# Changing a minibinder against a Chitinophagaceae thiamine-binding protein domain

The target is a thiamine-binding protein domain-containing protein from Chitinophagaceae.

Target sequence: MNHPYIVSAAIQLVPILPGNRHPYQWIDEVIEIIKAEGFRCVVGPFSTSFDADYKSVMNLIDKINQYLLSGSCPEWLLNVQIQVRSGADITSSEKTDKHQ

Starting binder sequence: SEEDRREYIRFLSDVLAQFRQKVRELRQEIRATGSGKTKKALREQVAAYQAGIAIIQRALAAAS

Structure prediction before any mutation:
């Protein structure tokens, strides 16, 4: 099934065992990976929120996990939220406007 | 190093506080909704955050 519409996503990395790296180094690098995608995004204190098509979000999650695996991060939590509207776009501004 | 350990403890403490706050917010949403299906979904999110809290607490205890 193809979902060609925009979804609203948020990603948070929590390095549980950061290995030989400082946990903020892992976090900052993952934030840069997200920003390099070129989506409209907001970097918050705990997560990075962005709007993108569904397939791009899934590819980004895979990129982040592959980065951490290749860098030998021993253990992490990747907290991901995706809000989808069947048959239509949805954006982060719609969510935050409702809860402001 | 000792500085790295202290920063890691601070980081974990900050995430722990954030997850606890998210649980409080979700519980407020549970009280506010009339839908049983929505309550069930919100309770599953609470359980997921509480599992994360437990993981972080163990890591924090080990680092301290």
């Amino acid at each position: 099934m193809n979902h060609p519409y925009i979804v609203s996503a948020a990603i948070q990395l929590v390095p549980i065992l950061p290995g030989n790296r400082h946990p903020y180094q892992w976090i900052d690098e993952v934030i840069e990976i997200i920003k390099a995608e070129g989506f409209r995004c907001v970097v918050g204190p705990f997560s990075t929120s962005f709007d993108a098509d569904y397939k791009s979000v899934m590819n980004l999650i895979d990129k982040i996990n592959q980065y951490l695996l290749s860098g030998s991060c021993p253990e992490w939590l990747l907290n991901v939220q995706i809000q989808v509207r069947s048959g239509a776009d949805i954006t982060s501004s719609e969510k935050t406007d409702k809860h402001q | 190093s000792e500085e790295d350990r202290r920063e890691y403890i601070r980081f974990l403490s900050d995430v722990l506080a954030q997850f606890r706050q998210k649980v409080r917010e979700l519980r407020q949403e549970i009280r506010a909704t009339g839908s049983g299906k929505t309550k069930k979904a919100l309770r599953e999110q609470v359980a997921a955050y509480q599992a994360g809290i437990a993981i972080i607490q163990r890591a924090l205890a080990a680092a301290s």

Every structure and outcome described here comes from computational prediction, and none has been measured.

## E7D, V15A and I55V

With E7D, V15A and I55V, the model rates the binder less likely to bind than the starting design. On the binder's first helix, Glu7 hydrogen-bonds to target His22 and Val15 rests on target Val14; on its second, Ile55 meets target Ile16. All three side chains get shorter and may no longer reach their partners, though the mutant's placement is too uncertain to tell. The starting sequence remains the working design.

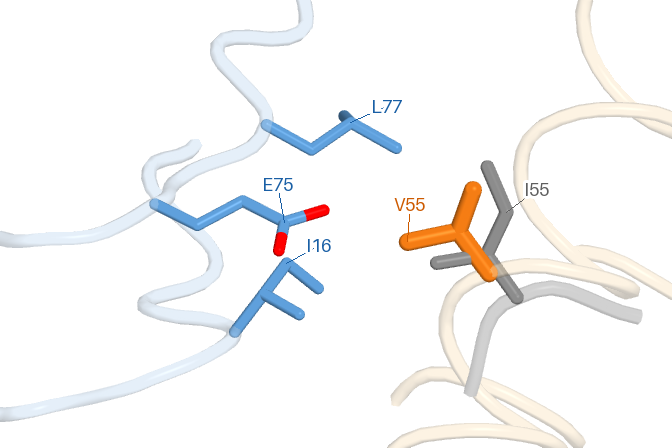
I55V is shown with target Ile16, Glu75 and Leu77, the old side chain in gray, the new one in orange and the target's residues in blue. The close-ups each come from a single predicted structure, whose polar contacts are dashed; the text goes by what most predictions agree on, which may be fewer bonds.

## E7D, F19A and A59G

Combining E7D, F19A and A59G makes predicted binding much less likely. Binder Phe19 originally grazes target Gln12 and Asn79, and Ala59 grazes target Ile16. No reliable new contacts emerge, but removing a ring and putting flexible glycine in a helix could weaken the binder's own fold. The changes are dropped.

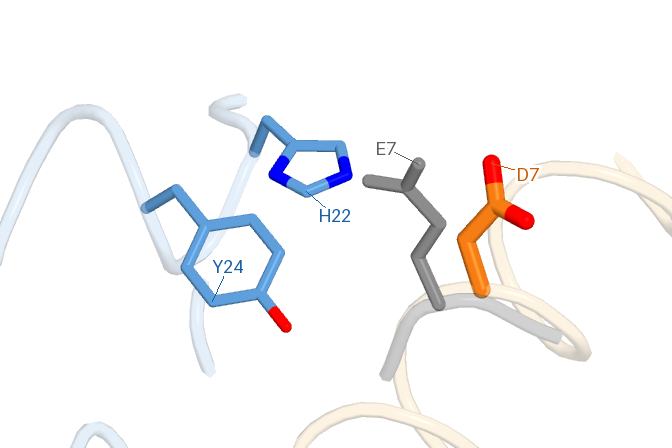
E7D appears beside target His22 and Tyr24.

## F11Y, Q18W and Y49F

The F11Y, Q18W and Y49F mutant is less likely to bind, by the model, and is set aside. Binder Phe11 lies in a largely nonpolar patch formed by target Val14, Pro15, Tyr24 and Ile27, where an added hydroxyl may be awkward. Tryptophan replaces the Gln18 amide that hydrogen-bonds to target Gln12, while Tyr49 loses its hydroxyl near target Asn79 and Gln81. Where the new rings settle is unclear.

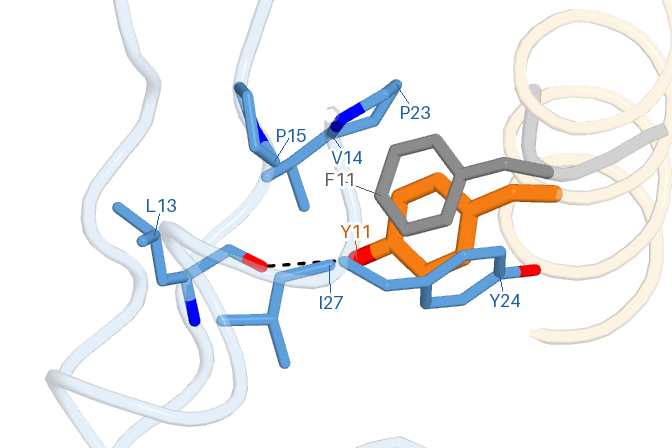
F11Y is drawn among target Val14, Pro15, Tyr24 and Ile27.

## V15W, Q18A and Y49N

V15W, Q18A and Y49N sharply lower the modelled chance of binding, so none is kept. Tryptophan may be too bulky where binder Val15 meets target Val14, and alanine cannot reproduce the hydrogen bond from Gln18 to target Gln12. Binder position 49 also loses its ring. Without a dependable mutant complex, these explanations remain inferences.

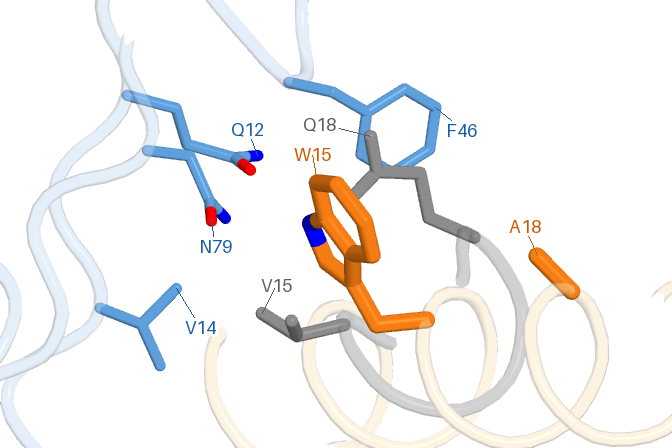
V15W and Q18A are shown with target Gln12, Val14, Phe46 and Asn79.

## Y8N, F11E and Q18S

The model finds binding far less likely after Y8N, F11E and Q18S. In the working design, Tyr8 hydrogen-bonds to the backbone of target Ile16 and lies against target Pro18 and Pro23. Asparagine has less reach, as does serine at binder position 18, and Glu11 would bring a charge to the nonpolar patch. Burying that charge is a plausible cost, although the new contacts are unresolved. The mutant is discarded.

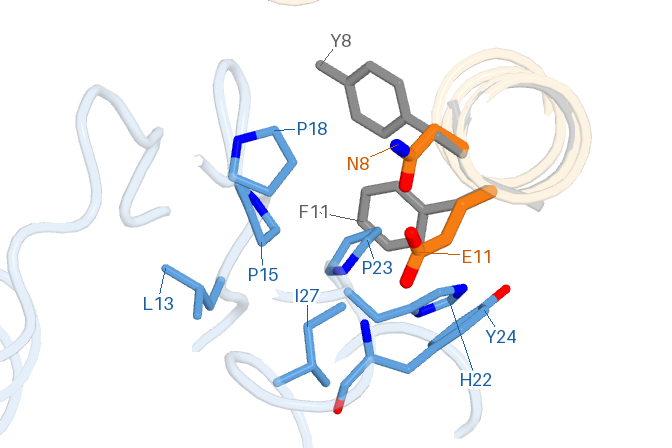
F11E and Y8N are overlaid on the earlier design's pose, near target Pro15, Pro18, Pro23 and Tyr24.

## F11L, Y49H and I56L

F11L, Y49H and I56L leave the design much less likely to bind in the prediction, and are not retained. Leucine keeps binder position 11 hydrophobic but lacks the broad, flat face of phenylalanine. Binder Tyr49 and Ile56 only brush the target beforehand, the latter at Ile16. The mutant cannot be placed reliably, and the loss cannot be assigned to one change.

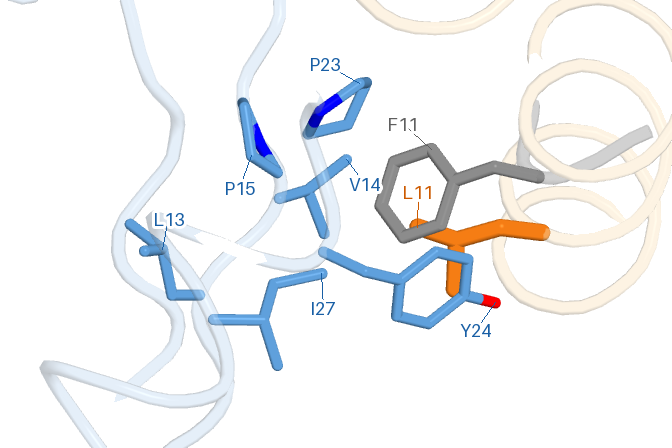
F11L is pictured with target Val14, Pro15, Tyr24 and Ile27.

## F11V, Y49M and I55A

For F11V, Y49M and I55A, the computed likelihood of binding falls. Valine and alanine offer less surface where binder Phe11 covers its patch and Ile55 meets target Ile16, while methionine replaces a ring at the interface's edge. Poorer hydrophobic packing is a reasonable guess, with no trustworthy pose to confirm it. The working design stands.

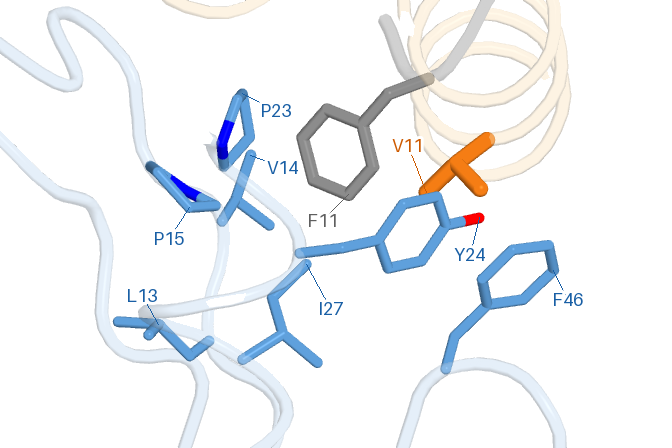
F11V appears with target Val14, Pro15, Tyr24, Ile27 and Phe46.

## F11Y, Q18N and K22P

A binder carrying F11Y, Q18N and K22P is predicted to be less likely to bind, and is passed over. Besides the added hydroxyl at position 11, the amide facing target Gln12 now sits on a shorter arm. Binder Lys22 hardly contacts target Gln81, but proline lacks a backbone amide hydrogen and could distort the first helix. The resulting arrangement is uncertain.

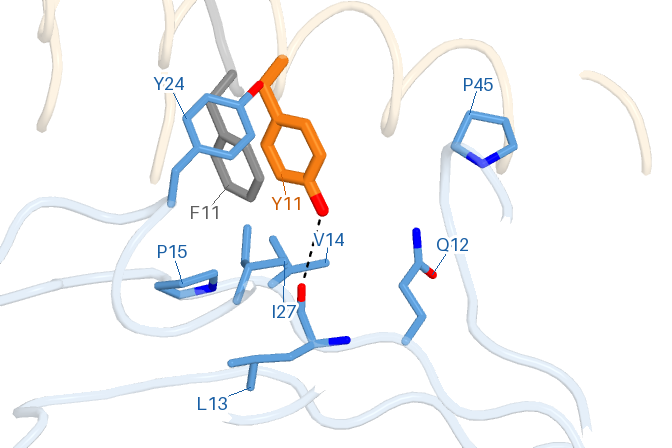
F11Y is shown near target Gln12, Val14, Pro15 and Tyr24.

## D4E, F11D and A59P

Modelled binding becomes far less likely with D4E, F11D and A59P. Binder Asp4 only skims target His22, and glutamate preserves its charge. The other changes look harsher, putting a carboxylate at the nonpolar patch and a proline in the second helix near target Ile16. Either could explain why no convincing complex forms, and none of the three goes forward.

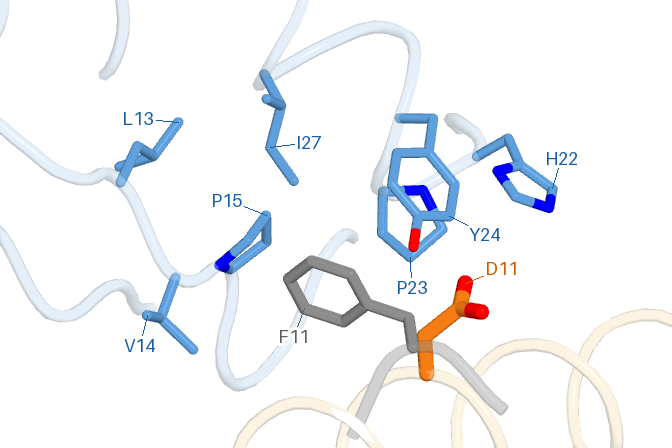
F11D is drawn with target Val14, Pro15, Tyr24 and Ile27.

## F11L, F19Y and A59K

Together, F11L, F19Y and A59K greatly reduce the predicted chance of binding and are rejected. The ring at binder position 11 is removed, position 19 gains a hydroxyl near target Gln12 and Asn79, and a long, charged lysine replaces alanine beside target Ile16. The model gives no firm placement, so contacts cannot show which matters most.

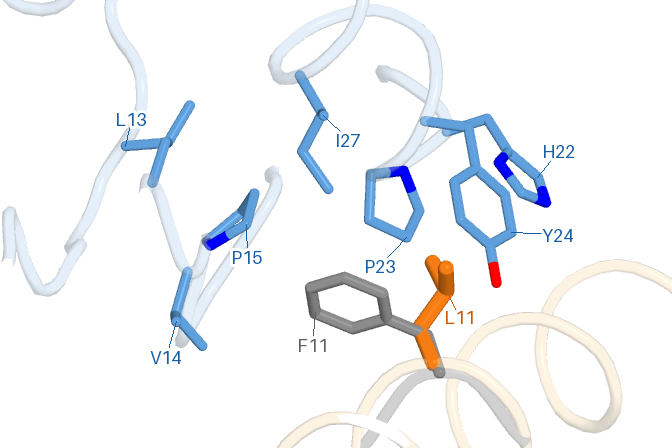
F11L is laid onto the earlier design's pose beside target Val14, Pro15, Tyr24 and Ile27.

## L12F, Q18H and Q45T

By the model, L12F, Q18H and Q45T make a mutant much less likely to bind. Binder Leu12 and Gln45 make only glancing contact with target Pro15 and Gln81, respectively, whereas Gln18 bonds to target Gln12 and leans on target Phe46. Histidine may not match that geometry, and Phe12 may crowd its neighbors, but their positions are unresolved. The working design is unchanged.

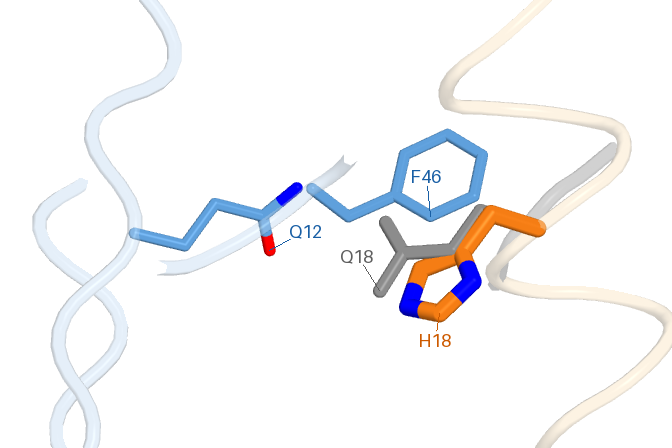
Q18H is superimposed on the earlier design's pose with target Gln12 and Phe46.

## E7D, F11I and D14F

After E7D, F11I and D14F, the design is expected to be far less likely to bind, and the changes are abandoned. The acid facing target His22 shortens, a branched side chain replaces the Phe11 ring, and a new ring appears where binder Asp14 grazes target Phe46. No reliable pose results; hydrophobic bulk at position 14 apparently fails to offset the other changes.

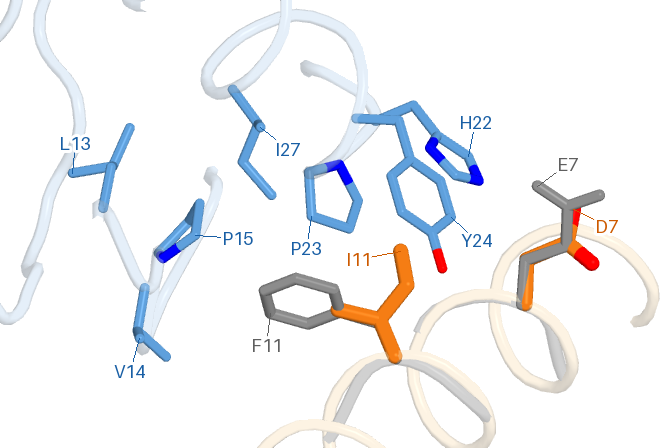
F11I and E7D are placed on the earlier design's pose near target Val14, His22, Tyr24 and Ile27.

## D4S, Y8G and Y49Q

D4S, Y8G and Y49Q leave the binder about as likely to bind as before, by the model. None of the new residues holds a steady target contact, so the Tyr8 bond to the backbone of target Ile16 disappears. Binder Phe11 also loses target Val14, and Gln18 loses its bond to target Gln12.

Meanwhile, binder Leu12 settles against target Ile16, and Phe19 against target Gln12 and Val14. These gains may balance the losses, suggesting that Tyr8 is dispensable in this setting. The starting sequence stays the working design.

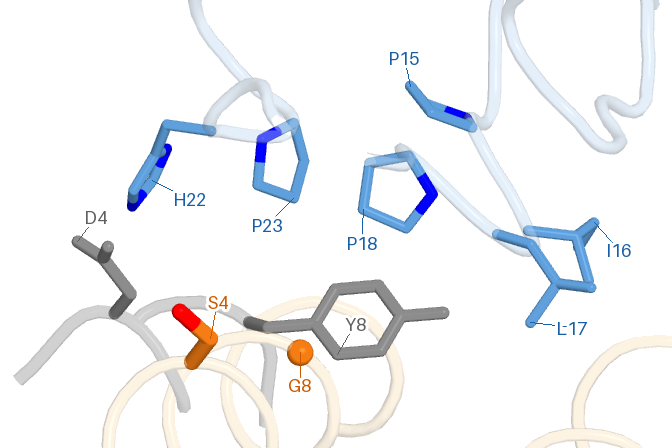
Y8G and D4S are shown with target Ile16, Pro18, His22 and Pro23.

## F11L, F19W and A61R

With F11L, F19W and A61R, the model rates the binder more likely to bind. Where Phe19 made only light contact, Trp19 hydrogen-bonds to target Gln12 and lies against that residue and target Val14, Leu77 and Asn79. Its indole offers both a wide surface and a hydrogen-bond donor, which seems to suit this partly polar site. Binder Ile55 and Ile56 also gain contact with target Leu77.

Leu11 keeps target Tyr24 and Ile27 but loses Val14 and Pro15, and binder Arg61 has no lasting target contact. F19W is thus the likeliest contributor, though it is not tested alone. All three changes enter the working design.

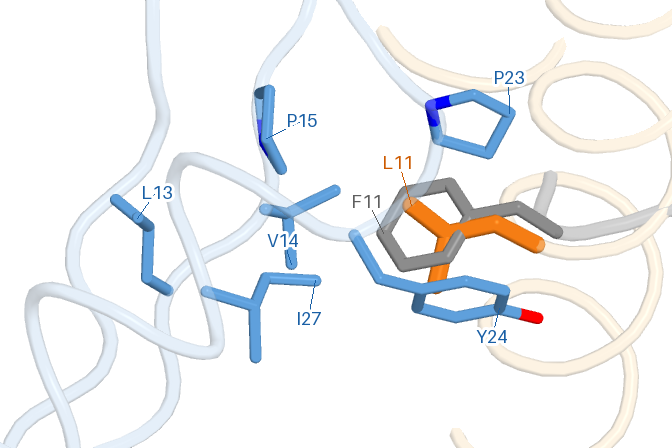
F11L appears among target Val14, Pro15, Pro23, Tyr24 and Ile27.

## D4N, Q18R and A59P

Against this new working design, D4N, Q18R and A59P make predicted binding much less likely. Binder Asp4, now resting on target His22 and Pro23, loses its charge. Arginine may be too long for the Gln18 site between target Gln12 and Phe46, and proline again threatens the second helix. The mutant's contacts cannot be read with confidence, and it is dropped.

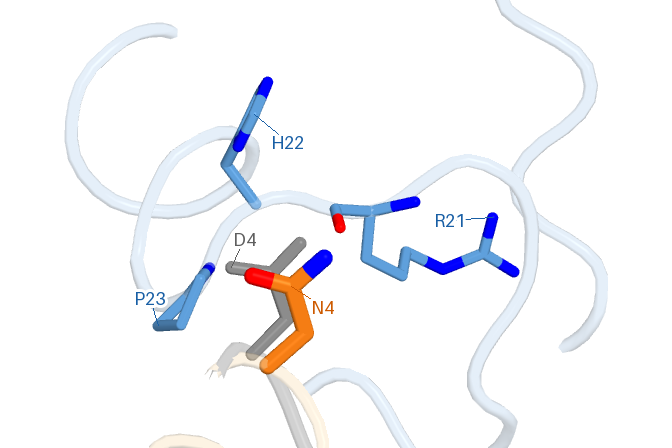
D4N is overlaid on the earlier design's pose beside target Arg21, His22 and Pro23.

## E3R, I55T and Q57E

The modelled likelihood of binding is essentially unchanged by E3R, I55T and Q57E. Binder positions 3 and 57 make no consistent target contact before or after. Thr55 retains target Ile16 but gives up the contact Ile55 had with target Leu77, so a smaller, more polar branched residue seems tolerable here. These changes are not adopted.

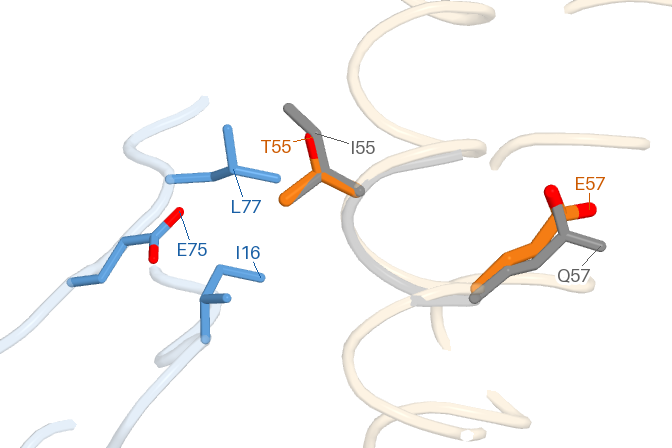
I55T and Q57E are drawn with target Ile16, Glu75 and Leu77.

## E3L, Y8F and Q18R

E3L, Y8F and Q18R yield a mutant far less likely to bind, according to the model. In the working design, Tyr8 hydrogen-bonds to the backbone of target Pro15 and Ile16, which a phenylalanine side chain cannot do, and Glu3 has no steady target partner. Because losing Tyr8 was tolerated once, and both Q18R mutants fare badly, suspicion leans toward arginine at the target's Gln12 site. No dependable pose settles the matter, and the working design stays.

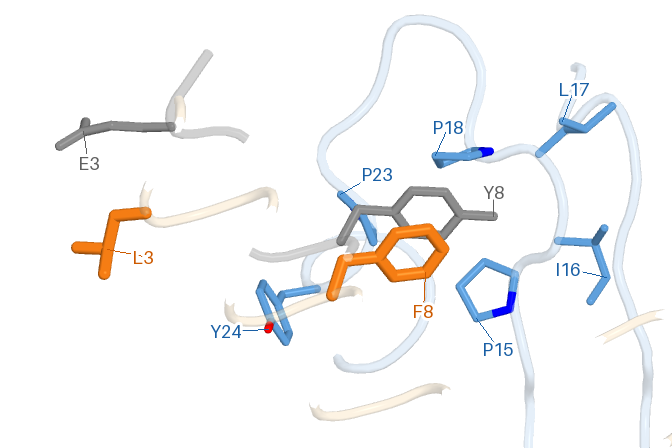
Y8F and E3L are pictured with target Pro15, Ile16, Leu17 and Pro18.

## L11F, I55T and A62E

L11F, I55T and A62E make the binder far more likely to bind, by the model, and all are kept. Leu11 reached only target Tyr24 and Ile27; the restored phenylalanine adds target Val14, Pro15 and Pro23. Thr55 holds target Ile16 and Leu77 as isoleucine did, and binder position 62 still has no steady contact. Binder Tyr8 shifts onto target Leu17, giving up target Pro18 and the Ile16 backbone bond.

The ring's fuller coverage is the most plausible cause, especially as I55T earlier belonged to a neutral mutant, but the three changes are not separated.

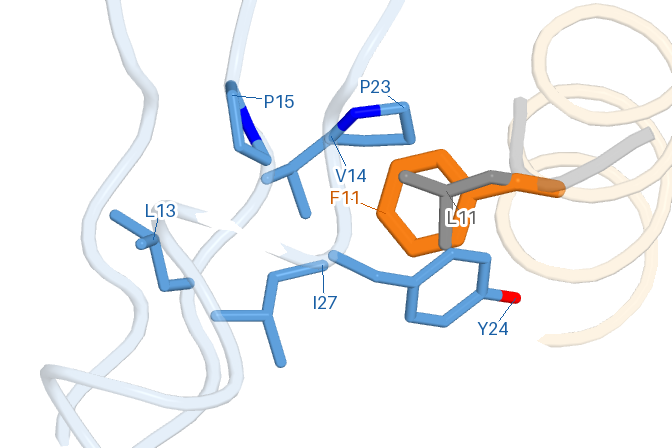
L11F is shown with target Val14, Pro15, Pro23, Tyr24 and Ile27.

## The resulting design and what the target wants

The best design overall carries F19W, I55T, A61R and A62E relative to the start. It has a confidently predicted interface and is much more likely to bind, by the model.

Final sequence: SEEDRREYIRFLSDVLAQWRQKVRELRQEIRATGSGKTKKALREQVAAYQAGIATIQRALREAS

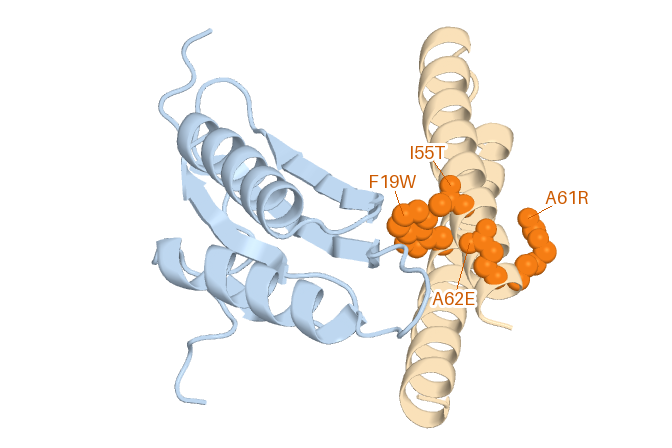
The whole final complex shows the target in pale blue and the binder in pale orange, with side chains that differ from the start as orange spheres.

The predictions favor two aromatic anchors on the binder's first helix: phenylalanine at 11 for target Val14, Pro15, Pro23, Tyr24 and Ile27, and tryptophan at 19 for target Gln12, Leu77 and Asn79. Between them, they favor compact Val15 against target Val14, and Gln18 bonding to target Gln12 beside Phe46. Binder Asp4 adds a hydrogen bond to target His22, and Tyr8 bonds to the backbone of target Pro15 and Leu17, though both appeared replaceable in the starting design.

On the second helix, the favored design covers target Ile16 and Leu77 with the small or branched side chains of Thr55, Ile56 and Ala59. Binder Tyr49 hydrogen-bonds to target Asn79, and Arg58 forms a salt bridge with target Glu75.

The predictions disfavor charged, aliphatic or tyrosine side chains at binder position 11, replacements for Gln18, and proline within either helix. Each of these lessons is inferred from mutants with several changes, and context matters: F11L appears in two large predicted losses, yet also in a gain alongside Trp19.